Mutating a minibinder against a LAGLIDADG domain protein

The target was a homing endonuclease LAGLIDADG domain-containing protein from the Patescibacteria group. The site was a stretch of β-strands rich in aromatic and aliphatic side chains, bordered by loops carrying several charged residues.

Target sequence: MRTSSKWAKFSKSSHYRLVDLGRPAVFLIPDKKLKVKTEGETVESHIRTFLSDNFGAFTSSTVANFGVWINEERVVFKDRCRVYEVSFNGKHKIPILLKKLAEIARLIGEECIYCKAGQYSCLIYPKTRVRQ

Starting minibinder, 66 residues: WSLRPKVRIFTALEFKREFNGNFDAFLAMVYEMLGGRPLTPDDLEDARSFFDLIESFSEADLAADQ

Predicted starting complex, target first:
């Protein structure tokens, strides 16, 4: 399915053994919004459970991150974001993550969530349901 | 359809290192992101508050991991 790991050319060594964790993805959630509750649990708890169940492991940083971006000709300043990083194998996990982040954006009232995967970054906007 | 946004992300340490307490340098970056359009008075106030918040972090607070 996938070609060889990016690490494959470095895996032959008498000094170490490598376990390939796959692709990294990073996303930012405003710290203050992690306390928002849905279904009796905080968004922070939902994120931890989601990442553990679907990706096995993750890291998060308590170091404050700050964002500046342009949205429809307006500048947006985001203070104090929590950074989450997860690694995974399989392209099928990408839409699972993106869908969840869109749902989280809607739950916490954020217009979008910043996500970075390798050399690519995006803003994830939840879609509004369309009714005729 | 929205325009494709430009995005910059900083830790407080990175921000302090890049702008060195110089608000005008930070504003120059924001003006560039806006394509040279000036900030509205409200956006300028928000930029000042954002800059001042980040600058309020002490080196001791930032060096907890070091």
């Amino acid at each position: 399915m996938r070609t060889s790991s990016k690490w494959a050319k470095f895996s032959k060594s008498s000094h170490y053994r490598l376990v390939d964790l796959g692709r990294p993805a990073v996303f930012l959630i405003p710290d203050k919004k992690l306390k928002v509750k849905t279904e009796g649990e905080t968004v922070e708890s939902h994120i931890r459970t989601f990442l553990s169940d679907n990706f096995g492991a993750f890291t998060s940083s308590t170091v404050a991150n700050f964002g500046v971006w342009i949205n429809e000709e307006r500048v947006v300043f985001k203070d104090r974001c929590r950074v989450y990083e997860v690694s995974f194998n399989g392209k099928h996990k990408i839409p699972i993550l993106l869908k969840k982040l869109a749902e989280i954006a809607r739950l916490i009232g954020e217009e979008c969530i910043y996500c970075k995967a390798g050399q690519y970054s995006c803003l994830i906007y939840p879609k509004t349901r369309v009714r005729q | 359809w929205s325009l494709r946004p430009k995005v910059r992300i900083f830790t407080a340490l990175e921000f302090k290192r890049e702008f060195n307490g110089n608000f005008d340098a930070f504003l120059a970056m924001v003006y560039e992101m806006l394509g040279g359009r000036p900030l509205t008075p409200d956006d300028l106030e928000d930029a000042r508050s954002f800059f001042d918040l980040i600058e309020s972090f002490s080196e001791a607070d930032l060096a907890a991991d070091q």

All structures and changes in binding described here came from computation, with nothing measured at the bench.

In the starting model, the binder's strand paired with a target strand, the backbones of binder K6, R8 and F10 hydrogen-bonding to target I70, V68 and F66, respectively. Between them, binder V7 and I9 pointed toward target L28, W69, Y114 and L123. The binder's second and third helices covered target F66, V68, I70, V75 and F77. Each mutant was made from the running best, initially this design, and compared with it.

1. I9M/F10Y scored below the starting design. Binder I9 had rested against target L28 and Y114, while F10 paired through its backbone with target F66. Methionine gives up the β-branching that suits a strand, and tyrosine adds a hydroxyl that needs water or a partner. Either could have been costly, but the mutant could not be placed reliably on the target, so its contacts were unknown.

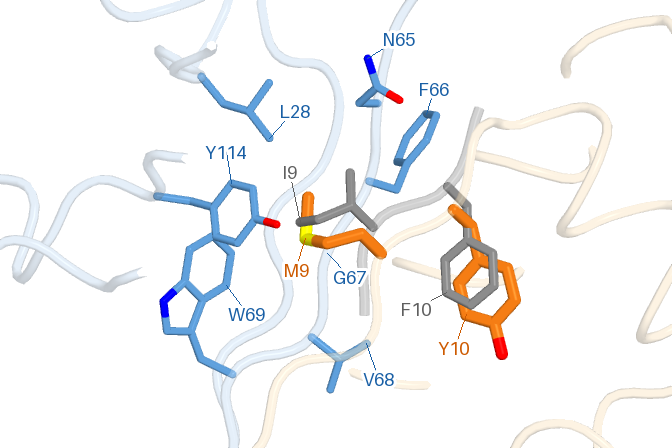
I9M/F10Y with target L28, F66 and Y114 among the residues drawn, showing old side chains in gray, new ones in orange and target residues in blue. Throughout, dashed lines are the polar contacts of just the one model drawn; the text counts only contacts that most of the models share.

2. K6M/A47L also scored below the start. Binder K6, in the loop before the strand, had made a backbone hydrogen bond to target I70, which methionine could in principle keep. Binder A47 in the third helix had sat against target F77, where leucine may have been too bulky. With no dependable model of the complex, that remained a guess.

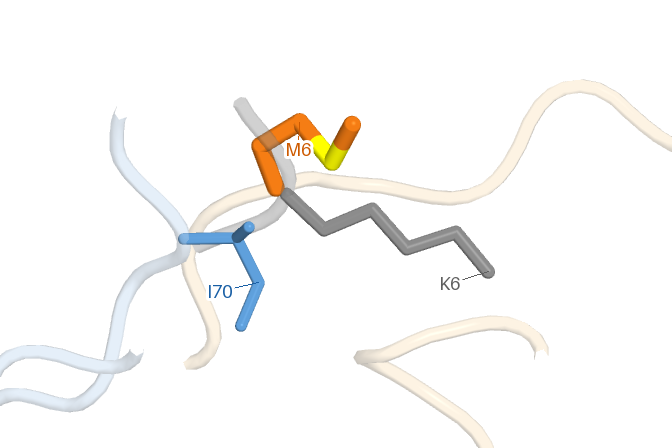
K6M beside target I70, with the mutant laid onto the earlier design's pose.

3. With L3M/F50L, the design scored below the running best. Binder L3 had no consistent target contact, whereas F50 lay across target F66, V68 and F77. Removing a ring from this largely aromatic cluster seemed the likelier cause, although the mutations were not separated and the new binding mode was uncertain.

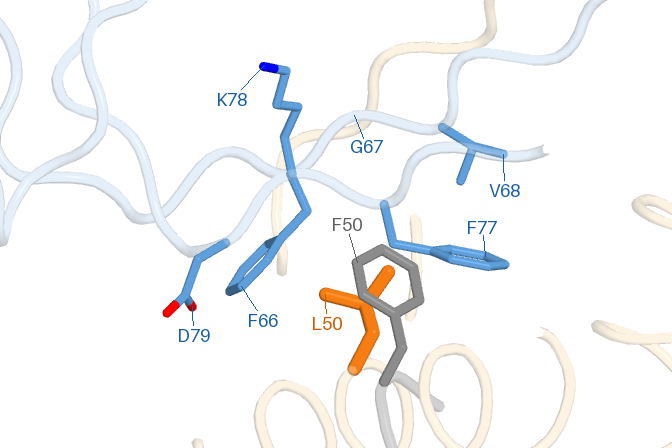
F50L among target F66, V68, F77 and their neighbours.

4. The R8L/T11Y mutant scored below the start. Binder R8 had paired with the backbone of target V68, and T11, just past the strand, had touched target V63. No trustworthy arrangement emerged for the mutant. Leucine keeps the same backbone groups, so any cost probably lay in the side chains, through the lost charge at position 8 or the added bulk at 11.

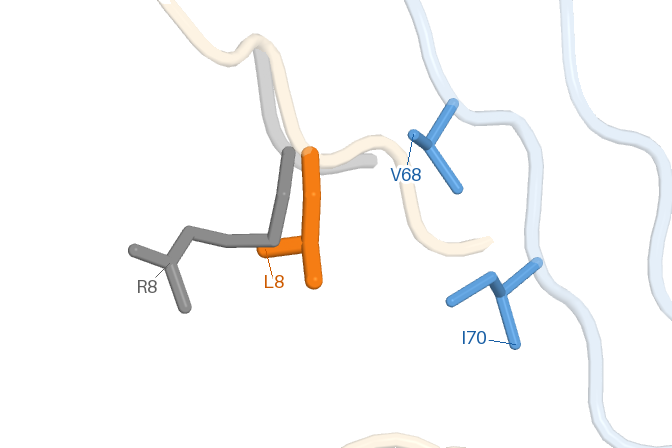
R8L alongside target V68 and I70.

5. D43L/D65P scored below the running best, which stayed unchanged. Both positions were in the binder's third helix, where D43 had met target V75 and D65 had only grazed target V63. Leucine looks a natural partner for valine, but an aspartate near the start of a helix can stabilize it, and proline may have disturbed the far end. The complex was too uncertain to test either idea.

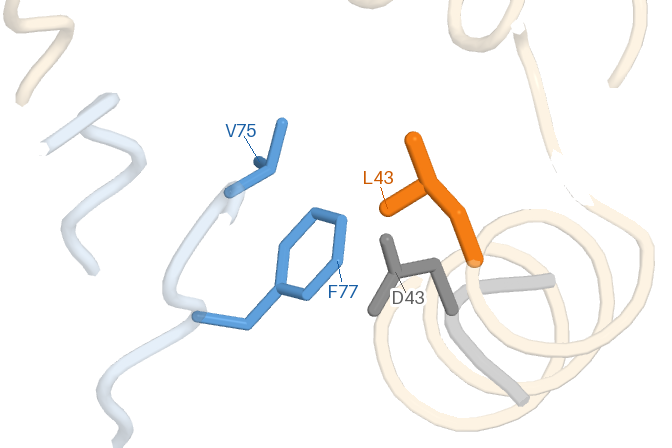
D43L next to target V75 and F77.

6. V7E/L39V came out below the starting design. Binder V7 had nestled against target W69, Y114 and L123, while the loop residue L39 only brushed target V75. Putting a carboxylate into that hydrophobic patch would be expected to carry a desolvation cost. This was a plausible explanation, though there was no firm placement to confirm it and L39V may have contributed.

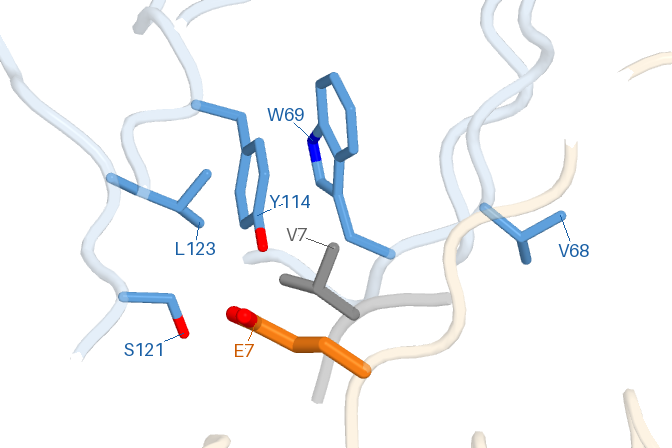
V7E overlaid on the earlier design's pose, near target W69, Y114 and L123.

7. Combining R8S/D43V gave a mutant that scored below the running best. Whether binder position 8 still paired with target V68, or position 43 still met target V75, could not be determined. Serine offers little side-chain surface to support a strand, and valine is a poor helix former, so the trouble may have lain within the binder itself.

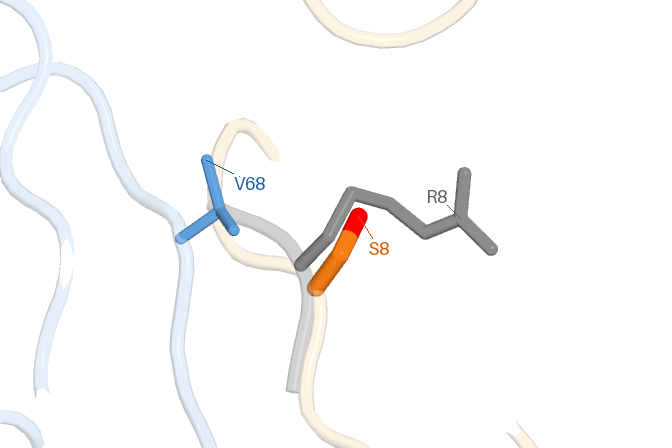
R8S opposite target V68.

8. I9V/M29I scored below the start. Valine shortened the binder side chain that had reached target L28 and Y114, and isoleucine replaced a flexible methionine of the second helix that had leaned on target V68. Both changes preserved hydrophobicity while altering shape, which may have loosened the fit. The prediction did not settle on a bound structure.

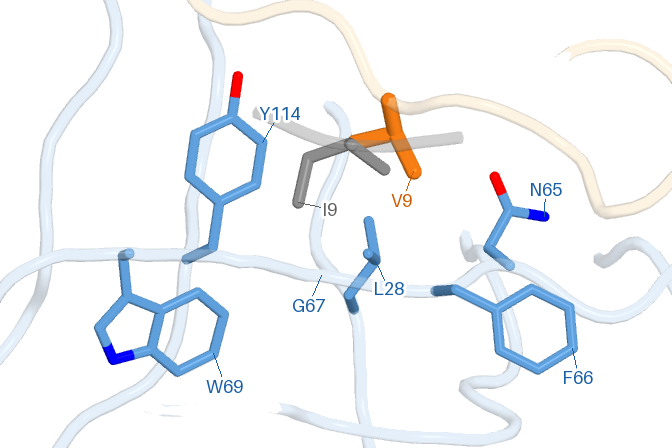
I9V superimposed on the earlier design's pose, with target L28, N65, W69 and Y114 nearby.

9. For F10Y/L53F, the score fell below that of the running best. Binder F10 had paired with target F66, and L53 in the third helix had lain against target D79. A phenyl ring has little obvious to offer an aspartate and needs more room than leucine. No reliable new contacts were available to show which mutation mattered.

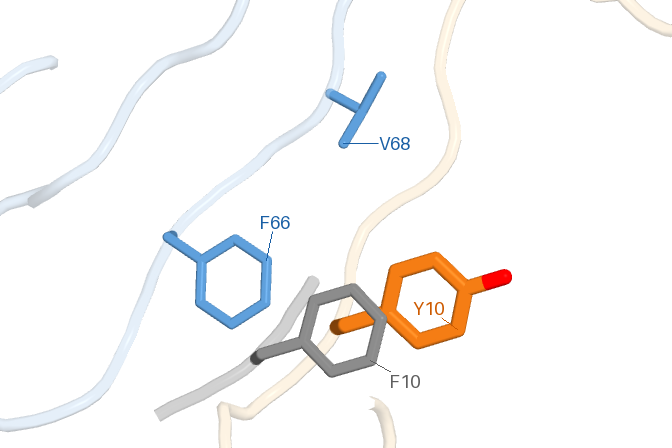
F10Y beside target F66 and V68.

10. V7I/D65Y scored below the starting design. Isoleucine added only a methylene where binder V7 had met target W69, Y114 and L123, while tyrosine replaced a residue with just a glancing contact to target V63. The space around position 7 may have been snug already, but the mutant's position on the target was unresolved and the tyrosine could equally have been responsible.

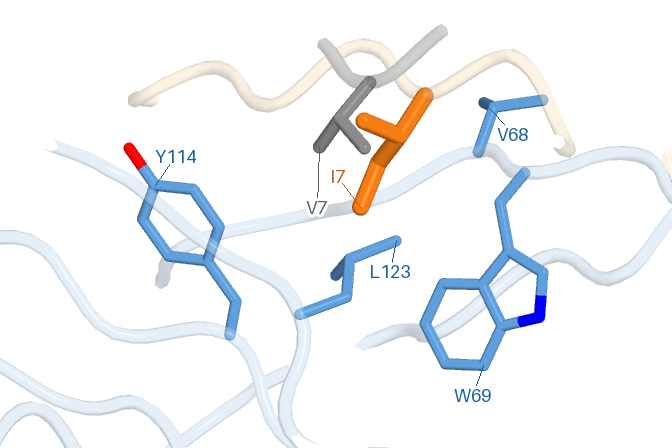
V7I with target V68, W69, Y114 and L123.

11. The F10Y/A47V pair scored below the running best. It yielded no credible complex in which to follow the backbone bond to target F66 or the contact with target F77. Valine and leucine at binder position 47 had now both accompanied losses, consistent with limited room against F77. F10Y had likewise appeared in three lower-scoring mutants, though never alone.

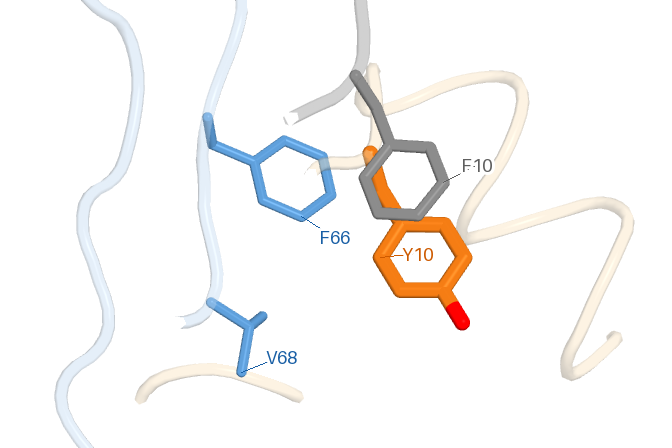
F10Y shown against target F66 and V68.

12. M33F/F50Y scored below the start, which remained the running best. Binder M33 had spanned target V68, W69 and I70, and F50 had covered target F66, V68 and F77. A rigid ring might not follow the surface as methionine did, and a hydroxyl at position 50 might be buried without a partner. Both were inferences, since the mutant's docking was uncertain.

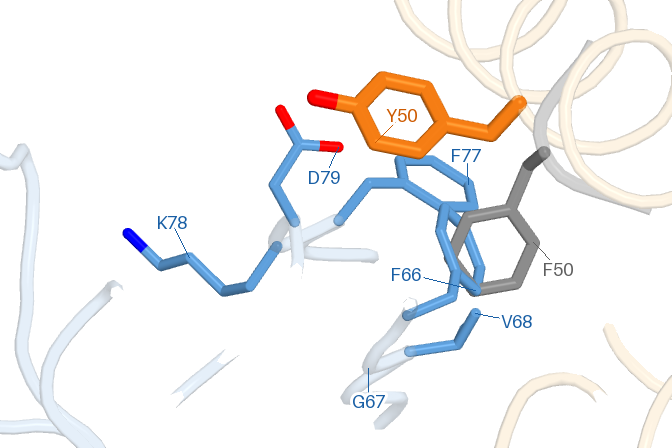
F50Y amid target F66, V68, F77 and D79.

13. With R37N/L39E, the binder scored below the running best. In this binder loop, R37 had formed a salt bridge with target E73, and L39 had lightly touched target V75. Removing a positive charge and adding a negative one near E73 would be expected to be unfavorable, although no well-defined complex was obtained to show it.

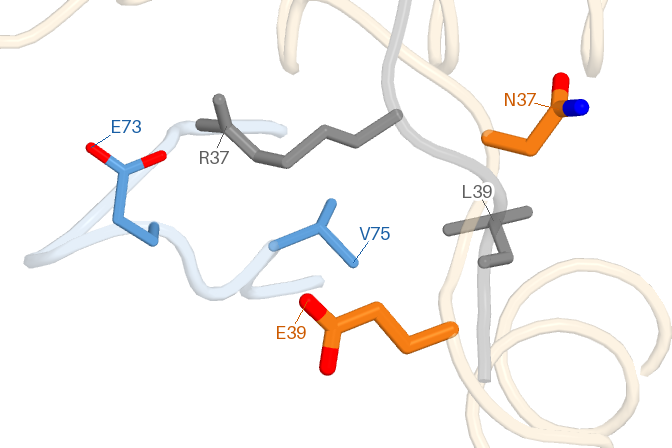
R37N/L39E placed on the earlier design's pose, beside target E73 and V75.

14. I9Y/F57Q scored far above the start and became the running best. Binder Y9 kept the contacts with target L28 and Y114 and also reached N65. In the third helix, binder F57 had lain against target A64, F66 and R80; Q57 stayed against F66 and hydrogen-bonded to R80, giving up A64. Binder L53 also lost its contact with target D79. Tyrosine plausibly filled more of the surface beside the strand than isoleucine, methionine or valine could, while glutamine offered the arginine a polar partner. The large gain in predicted binding belonged to the pair, as neither mutation was tried alone.

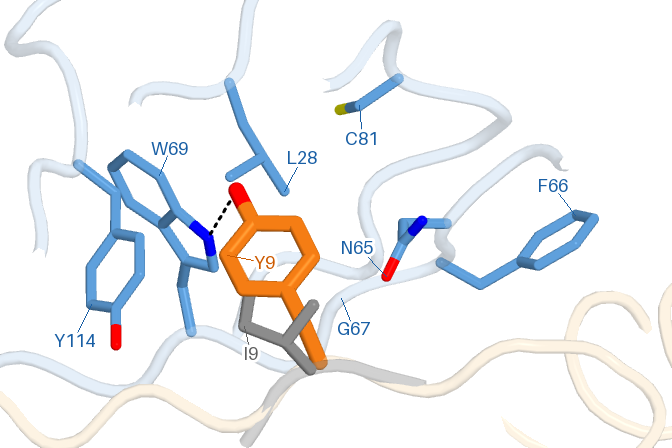
I9Y surrounded by target residues including L28, N65, W69 and Y114.

15. D43E/A63R, added to I9Y/F57Q, scored above that design and was carried forward. Binder D43 had by then only skimmed target V75 and F77, whereas E43 settled against V75. Unlike the leucine and valine tried earlier, glutamate kept the charge while adding reach, which may have suited this position. Binder A63 had lacked a steady partner, but R63 made a backbone-mediated hydrogen bond with target R80, as did binder D61. Backbone pairing also appeared between binder L62 and target A64, and between binder A64 and target T62. The gain could have come from either end of the helix.

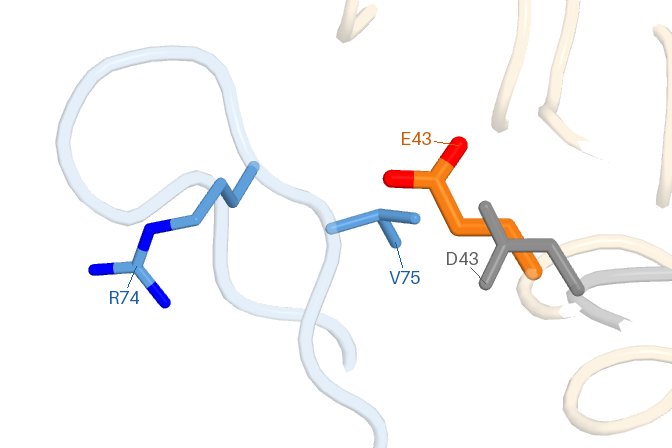
D43E next to target R74 and V75.

16. I54V/S58A scored above the running best, and both mutations were kept. Binder V54 touched target F66 just as I54 had, and position 58 had no persistent target contact before or after. Binder Q57 re-established its contact with target F66, while the hydrogen bonds just acquired by binder D61, L62 and R63 disappeared. Alanine may have steadied the helix, and the smaller valine may have let Q57 approach, but the contacts did not clearly explain the improvement.

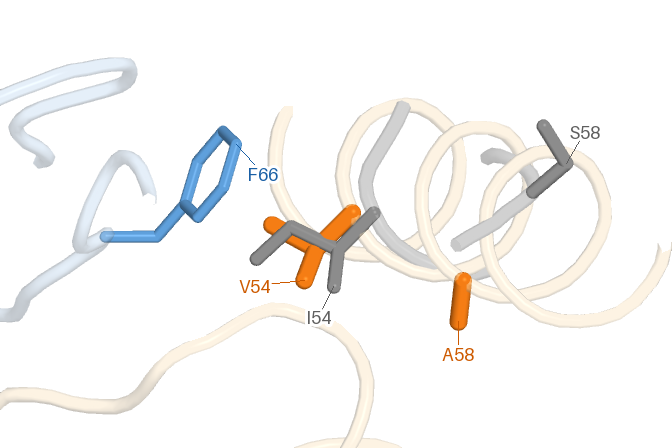
I54V/S58A near target F66.

The best design overall was I9Y/D43E/I54V/F57Q/S58A/A63R. It scored far above the start, and its interface was predicted with confidence.

Final sequence: WSLRPKVRYFTALEFKREFNGNFDAFLAMVYEMLGGRPLTPDELEDARSFFDLVESQAEADLRADQ

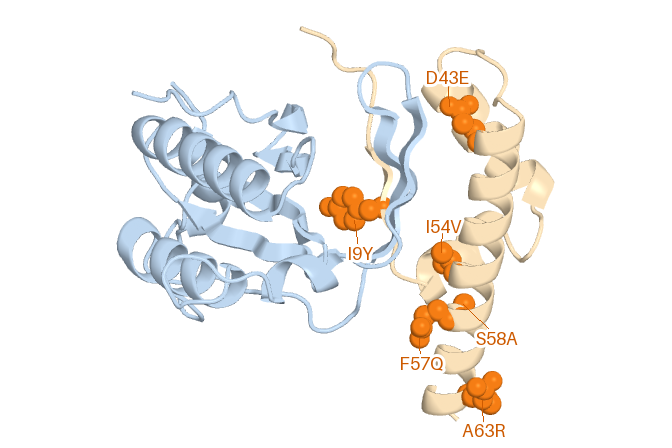
The whole final complex, with the target in pale blue, the binder in pale orange and the side chains that differ from the start as orange spheres.

The predictions favored a binder that paired with the target's strand and covered the hydrophobic surface around it. The backbones of binder positions 6, 8 and 10 supplied the pairing with target I70, V68 and F66. Between them, the preferred side chains were a compact valine at 7, against target W69, Y114 and L123, and a larger aromatic tyrosine at 9, against target L28, N65 and Y114. From the second helix, hydrophobic F26, M29, M33 and L34 covered target V68, I70, V75 and F77. The third helix placed a small A47 against target F77, an aromatic F50 across F66, G67, V68 and F77, and an aliphatic V54 on F66.

At the rim, the predictions favored polar residues with some reach: binder Q57 hydrogen-bonded to target R80, E43 lay against target V75, and R37 ended up bonded to the backbone of target E73. The hydrogen bonds from binder positions 61 to 63 appeared dispensable.

The changes to avoid, by these predictions, were charge or extra bulk at binder position 7, methionine or valine at 9, larger residues at 47, and replacement of F50 by leucine or tyrosine. Tyrosine at 10, aliphatic residues at 43, reshaping M29 or M33, and removing R8 or R37 also accompanied lower scores. Because every mutation came with a partner and none of the lower-scoring mutants gave a reliable complex, these cautions applied more firmly to the pairs than to any single residue.